Mutations at the interface between a nanobody and an Actinomadura CdiI domain protein

The starting design is a nanobody that sits against helices and an adjoining loop of a CdiI immunity protein domain-containing protein from Actinomadura.

Target sequence: MREMVVDAVRTFSDIEYQQKMWVDERYQDPNLIEDLDQNLSALYDFTSVAECPHDYIGAVLVDIDEAEAMEALHIAIEEFLGSVDGSLEDAVLIAMPNWRKVVDQAQATLRVLTRER

Starting nanobody: QVQLVESGGGLVQAGGSLRLSCAASGFTSGIQIMAWFRRAPGKEREFVAAIRWIGGSTFYTDSVKGRFTISRDHAKNTVSLQMNSLRPEDTAVYYCAASLSFLRPRDEEYYAYWGQGTRVTVSA

Backbone model:
Amino acid sequence: MREMVVDAVRTFSDIEYQQKMWVDERYQDPNLIEDLDQNLSALYDFTSVAECPHDYIGAVLVDIDEAEAMEALHIAIEEFLGSVDGSLEDAVLIAMPNWRKVVDQAQATLRVLTRER
Amino acid sequence: QVQLVESGGGLVQAGGSLRLSCAASGFTSGIQIMAWFRRAPGKEREFVAAIRWIGGSTFYTDSVKGRFTISRDHAKNTVSLQMNSLRPEDTAVYYCAASLSFLRPRDEEYYAYWGQGTRVTVSA
Repeated sequence: MREMVVDAVRTFSDIEYQQKMWVDERYQDPNLIEDLDQNLSALYDFTSVAECPHDYIGAVLVDIDEAEAMEALHIAIEEFLGSVDGSLEDAVLIAMPNWRKVVDQAQATLRVLTRER
Repeated sequence: QVQLVESGGGLVQAGGSLRLSCAASGFTSGIQIMAWFRRAPGKEREFVAAIRWIGGSTFYTDSVKGRFTISRDHAKNTVSLQMNSLRPEDTAVYYCAASLSFLRPRDEEYYAYWGQGTRVTVSA
């Protein structure tokens, strides 16, 4: 479970990966289509950790620093989703300023989740 | 599968109010957006209102802003549409819809599940 959370956060932390896989190469493999929506599902549907990180201290998350980092990521995502219009493509969405805030927070959260202790 | 059941439709005079409800049942854990669409006689179905489950953001078509309020009830997987200051042009069959997508609350094609509809008639 922890590995799945870290992998999901890593995907949100990597704007070059997102541009490549969600936009530039979206249809190159007809058996695999990856997009923003699927990665939101991976973060939120796979575990409740992103929604309620403080409940997972001592389980999936090590300490309060990790829970606060995950909560900050959740808040950034909520702010982004509140700003989204229903007709925009992923290429436009990942170029938005509020999306950059998500990427920056995911990078900060990933550093907390992957630091040595 | 997901089943959606609307209620609350009926006949009302212009200026009146109605409250529509939609209850979702079945495998509902993946629902991320719930919405109301409507089809007026002789017209295509159109977006009315949506609510995103995460964060509770709401979206409205321009003609209903300030008059209609979409909300989710504390009862799980239930949404309501409070319709105030009703006008004859609000006359339509109202459909509840649910999406597994986090995005595109206004786009009909992204809604996987649909109710049977409830009729609203607003008399002059």

Residues are numbered sequentially along each chain. In the binder's CDR3, Ser101 and the backbone of Phe102 hydrogen-bond to target Asp37, the side chains of Phe102 and Leu103 lie along the same helix, and Arg104 reaches target Leu88 and Asp90. In CDR2, Arg52 and Ile54 meet target Leu81, while Gln32 of CDR1 hydrogen-bonds to target Asp45. All structures and binding effects described here are computed and await experimental confirmation.

1. The R52L form of the binder is predicted to grip the target far less tightly than the starting design. Arg52 rests against target Leu81 and hydrogen-bonds to its backbone, a bond that a leucine side chain cannot make. That bond may matter in this background, but the mutant has no reliable pose in which to check.

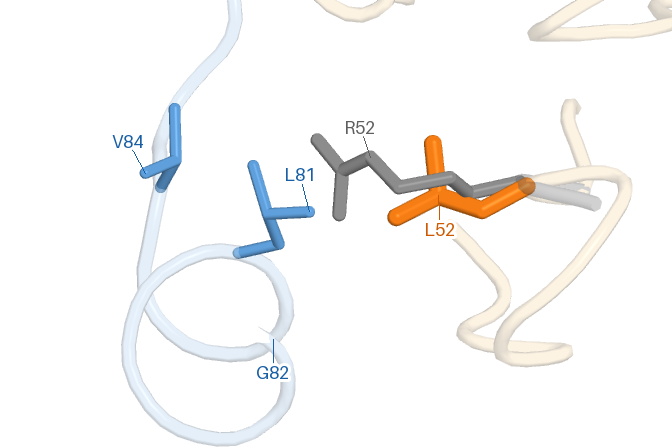
R52L is overlaid on the earlier pose near target Leu81, Gly82 and Val84, with the old side chain gray, the new one orange and target residues blue. In every panel, a dashed line is a polar contact in that particular model; only those that persist from model to model count as bonds in the text.

2. The I54V/F59W mutant is predicted to perform worse against the target than the current lead, still the starting design. Valine shortens a side chain that lies against target Tyr44 and Leu81, while tryptophan enlarges one that only grazes Leu81 and Val84. The mutant's placement is uncertain, and the two effects cannot be separated.

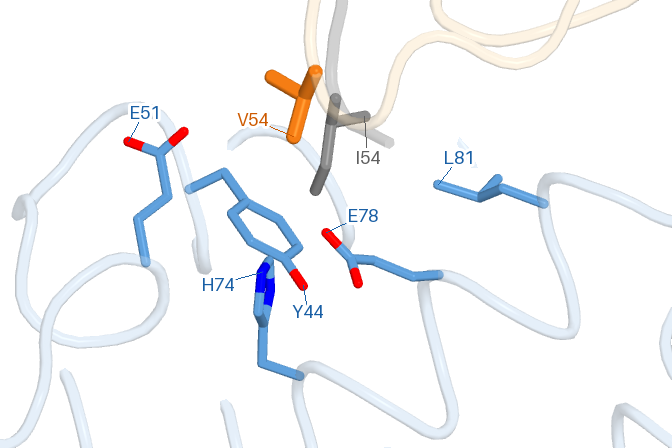
I54V is overlaid on the earlier pose beside target Tyr44, Glu78 and Leu81.

3. The I54S mutant probably binds less strongly, according to the prediction. Small, polar serine would offer target Tyr44 and Leu81 less hydrophobic surface than isoleucine does. Without a dependable pose, however, it is unclear whether polarity, size or something else is responsible.

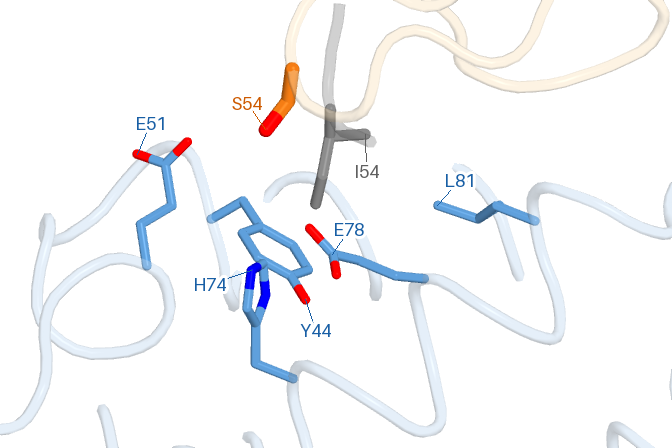
I54S is superimposed on the earlier pose near target Tyr44 and Leu81.

4. For L103V/R104N, the model expects binding to fall. Leu103 lies against target Leu36 and Asp37, and Arg104 bonds to the Leu88 backbone and forms a salt bridge with Asp90. Both replacements are shorter and asparagine is uncharged, so lost reach or charge may contribute, although the mutant cannot be placed with confidence.

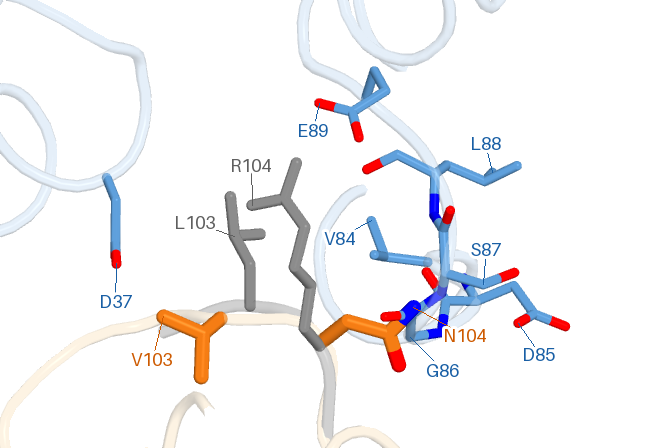
L103V and R104N are overlaid on the earlier pose near target Asp37, Ser87 and Leu88.

5. Assessed for binding to the target, the Q32H mutant is predicted to bind more strongly than the current lead. Histidine keeps glutamine's hydrogen bond to target Asp45 and also lies against that residue, suggesting that the ring adds close contact without sacrificing the polar interaction. Q32H is carried forward.

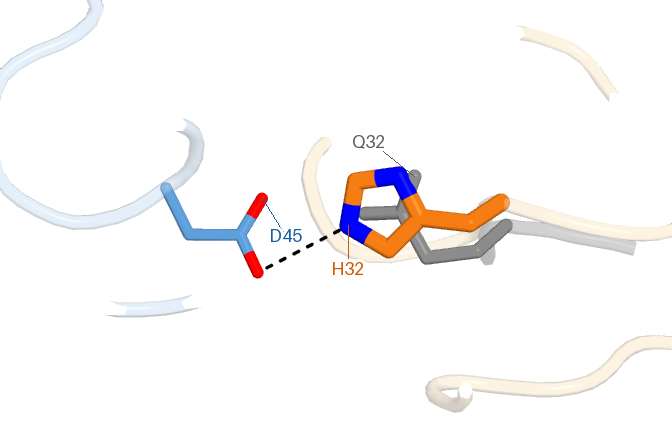
Q32H is shown beside target Asp45.

6. The G30S/I54G form is expected to grip the target about as tightly as the current lead, and is not retained. Binder position 30 only brushes target Asp45 before and after. Glycine gives up Ile54's packing against target Tyr44, Glu78 and Leu81, merely skimming Glu51 and Glu78. New contacts of binder Phe102 with Leu81 and binder Pro105 with Asp85 may compensate.

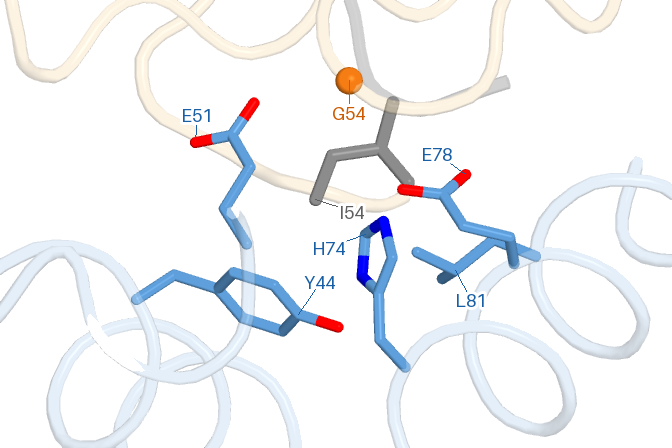
I54G is shown with target Tyr44, Glu51, Glu78 and Leu81.

7. Against the target, the I54N/R104M mutant is computed to perform far worse than the current lead. Asparagine puts a polar amide where Ile54 meets target Tyr44, Glu78 and Leu81. Arg104, which now rests on target Ser87 and bonds to the Leu88 backbone, gives way to a side chain with no hydrogen-bond donor. Either change could be costly, and no trustworthy pose emerges.

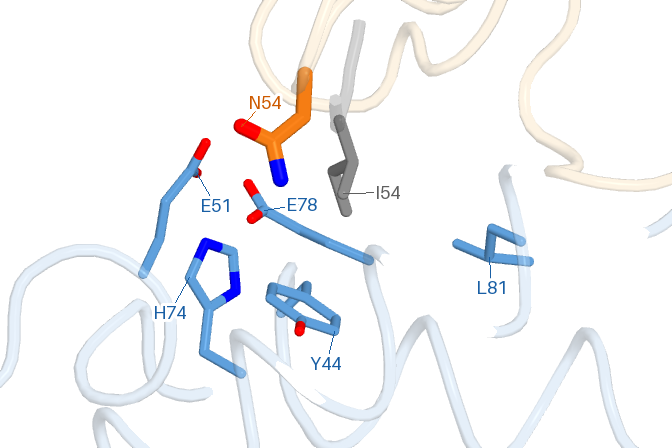
I54N is overlaid on the earlier pose among target Tyr44, Glu78 and Leu81.

8. The I54F/R104N mutant probably binds less strongly, as modelled. Phe54 leaves isoleucine's partners for target Glu51, and Asn104 loses the Leu88 backbone bond, making only glancing contact with that loop. Binder Arg52 gains a bond to the target's Val84 backbone, and binder Phe102 and Pro105 gain packing on Leu81 and Asp85, but these apparently fail to compensate.

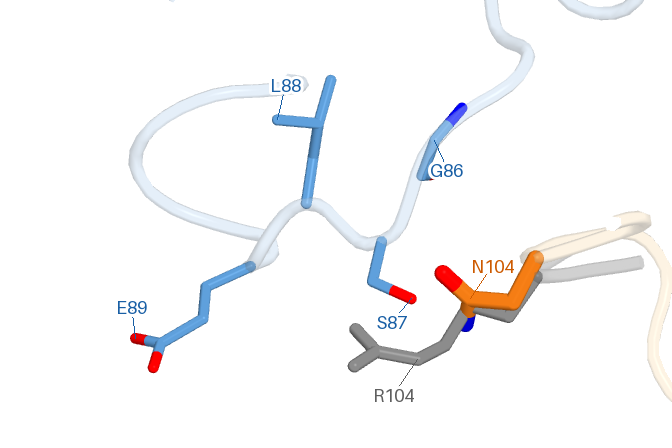
R104N is shown beside target Gly86, Ser87, Leu88 and Glu89.

9. For R52L, now in the His32 background, the model expects binding to rise. Leucine loses the backbone hydrogen bond but stays against target Leu81, which binder Phe102 now also reaches, plausibly forming a hydrophobic cluster. The same mutation is strongly unfavorable in the starting design, so its effect depends on context in a way the contacts do not explain. R52L joins Q32H in the current lead.

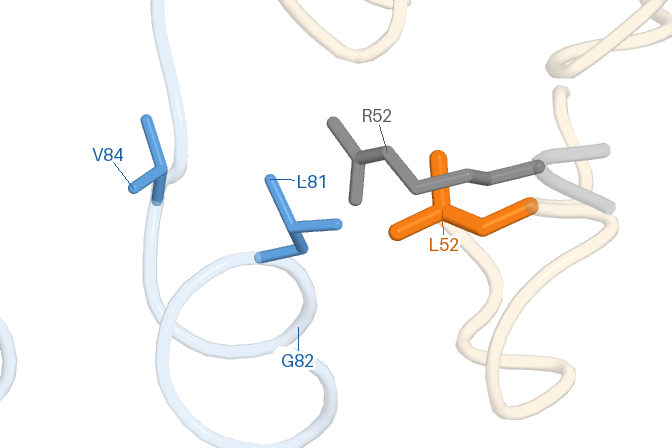
R52L is shown with target Leu81, Gly82 and Val84.

10. When its binding is computed, the F102M mutant proves weaker than the current lead. Methionine preserves the backbone bond to target Asp37 and the packing on Leu40 and Tyr44, but loses Ser41 and Leu81. Although binder Leu103 gains contact with Leu40, a flexible chain seems to cover this surface less well than a broad aromatic ring.

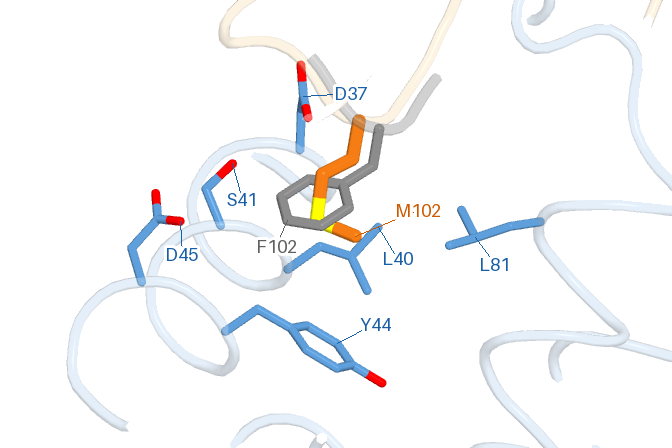
F102M is shown among target Asp37, Leu40, Ser41, Tyr44 and Leu81.

11. The F102V/L103R form is predicted to grip the target far less tightly. Valine removes the ring that spans target Leu40, Ser41, Tyr44 and Leu81, while arginine brings charge to where Leu103 meets Leu36, Asp37 and Leu93. Disrupted hydrophobic packing is a reasonable inference, though the model finds no convincing arrangement for the complex.

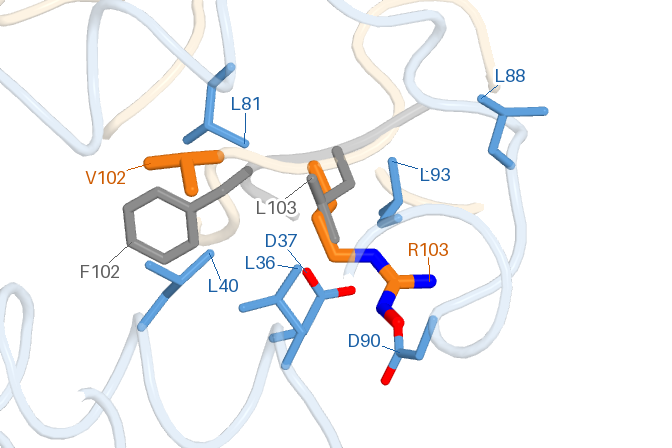
F102V and L103R are shown near target Leu36, Asp37, Leu40 and Leu93.

12. Against the target, the W53Q/D107N mutant is predicted to perform better than the current lead. Position 53 in CDR2 has no persistent target contact in either form, and position 107 in CDR3 keeps its hydrogen bond to target Ser87. Binder Arg106 gains a bond to the target's Asp85 backbone, while Ile54 gains packing on Leu81 and Phe102 loses it. Removing a negative charge near this acidic loop may help, but neither mutation is tested alone. Both are carried forward.

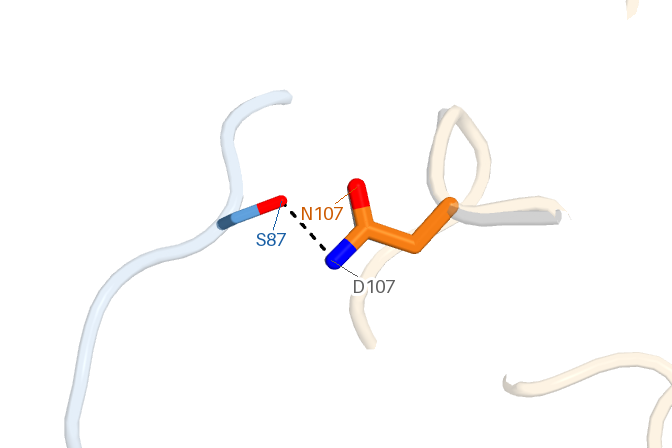
D107N is shown beside target Ser87.

13. The L52R/R106V mutant probably binds far less strongly, by the model's estimate. Arg52 recovers its bond to the target's Leu81 backbone, but Val106 forfeits arginine's salt bridge, backbone bond and packing with target Asp85. Binder Phe59 also parts from target Gly82. Losing Asp85 plausibly matters, although reversing the favorable R52L mutation may contribute too.

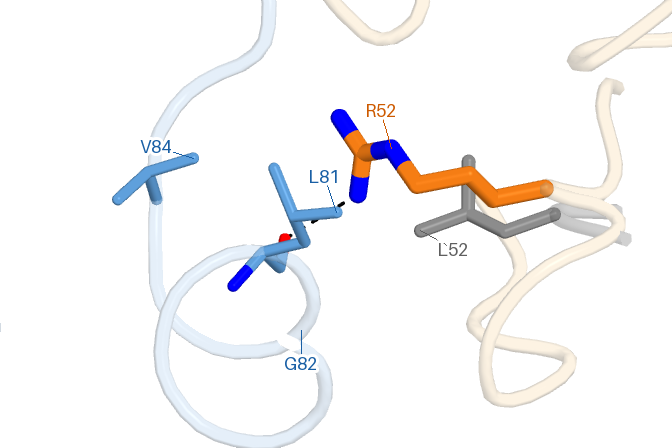
L52R is shown with target Leu81, Gly82 and Val84.

14. For S101I, the model expects binding to fall sharply. Serine's hydroxyl hydrogen-bonds to target Asp37, whereas isoleucine only presses against it, probably leaving the carboxylate beside a nonpolar group. Binder Arg106 also loses its bond to the target's Asp85 backbone.

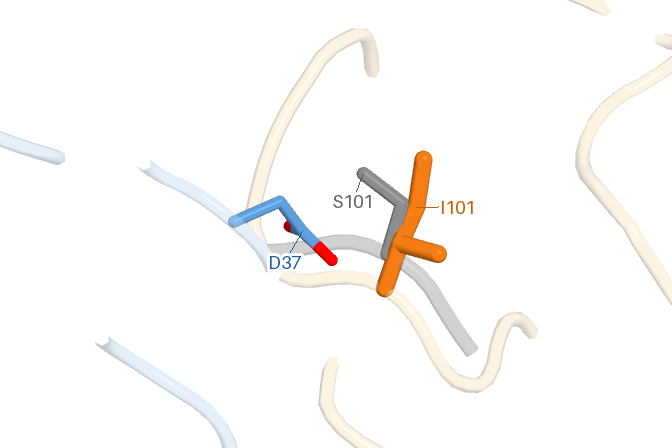
S101I is shown beside target Asp37.

15. Assessed against the target, the L103K mutant is predicted to bind far less strongly than the current lead. Lysine retains contact with target Leu36 and Asp37 and adds a salt bridge to Asp90, but binder Ile54 loses Leu81 and Arg106 loses its Asp85 backbone bond. The ion pair apparently cannot repay the cost of placing charge in a leucine-rich patch.

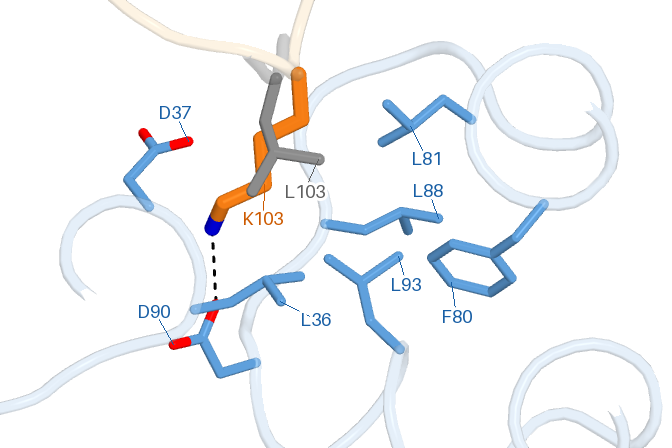
L103K is shown among target Leu36, Asp37, Asp90 and Leu93.

16. The L103N form is expected to grip the target far less tightly. Asparagine trades leucine's packing on target Leu36 and Asp37 for a hydrogen bond to Asp37, and binder Arg106 again loses its backbone bond to Asp85. Even a neutral polar group seems a poor substitute for hydrophobic bulk here.

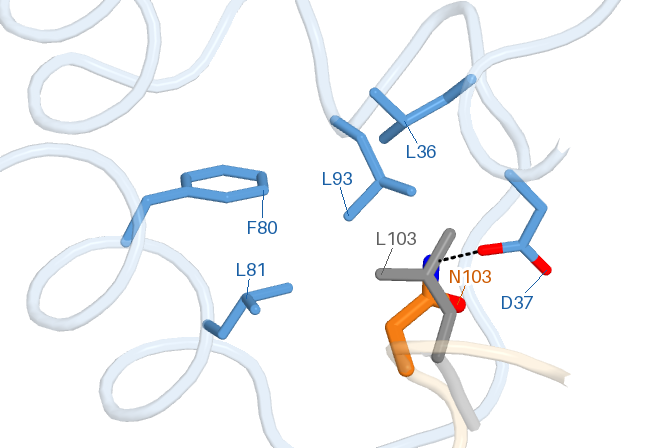
L103N is shown near target Leu36, Asp37 and Leu93.

17. Against the target, the L103R mutant is computed to perform far worse than the current lead. Arginine leaves target Asp37, touches Leu36, Gly86 and Leu93, bonds to the Leu88 backbone and pairs with Asp90. Meanwhile, binder Arg104 loses its own Leu88 bond and Phe59 loses target Gly82 and Asp85, suggesting that the new interactions displace existing ones.

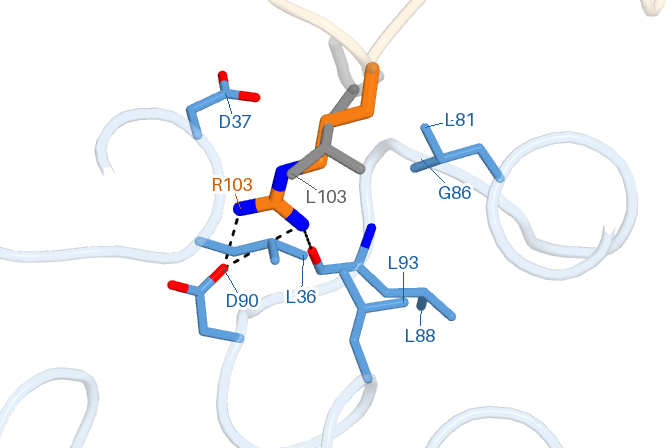
L103R is shown with target Leu36, Gly86, Leu88, Asp90 and Leu93.

The best design overall is mutant 12, which carries Q32H, R52L, W53Q and D107N. Its predicted binding is far better than that of the starting design, and its interface is modelled with moderate confidence.

Final nanobody: QVQLVESGGGLVQAGGSLRLSCAASGFTSGIHIMAWFRRAPGKEREFVAAILQIGGSTFYTDSVKGRFTISRDHAKNTVSLQMNSLRPEDTAVYYCAASLSFLRPRNEEYYAYWGQGTRVTVSA

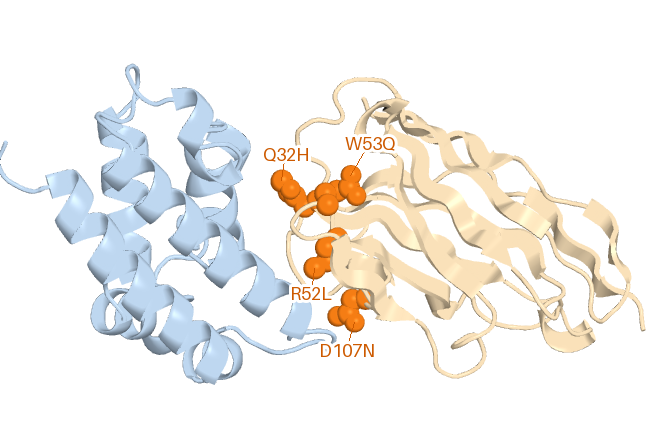
The final complex is shown with the target pale blue, the binder pale orange and side chains that differ from the start as orange spheres.

The predictions favor a binder whose CDR3 matches the target helix around Asp37, with a small hydrogen-bond donor at 101, an aromatic ring at 102 and leucine at 103. Along the target's acidic loop, they favor arginines at 104 and 106 and neutral asparagine at 107, although these preferences, like glutamine at 53, rest on paired mutations. Histidine at binder position 32 suits target Asp45, and with it present, leucine at 52 suits target Leu81. Binder Ile54 and Phe59 supply further packing, though glycine at 54 is tolerated alongside G30S.

The predictions disfavor nonpolar bulk at 101, loss of the ring at 102, and polar side chains at 54 or 103. Positive charge at 103 is especially disfavored despite the target's acidity, even when it forms a new salt bridge.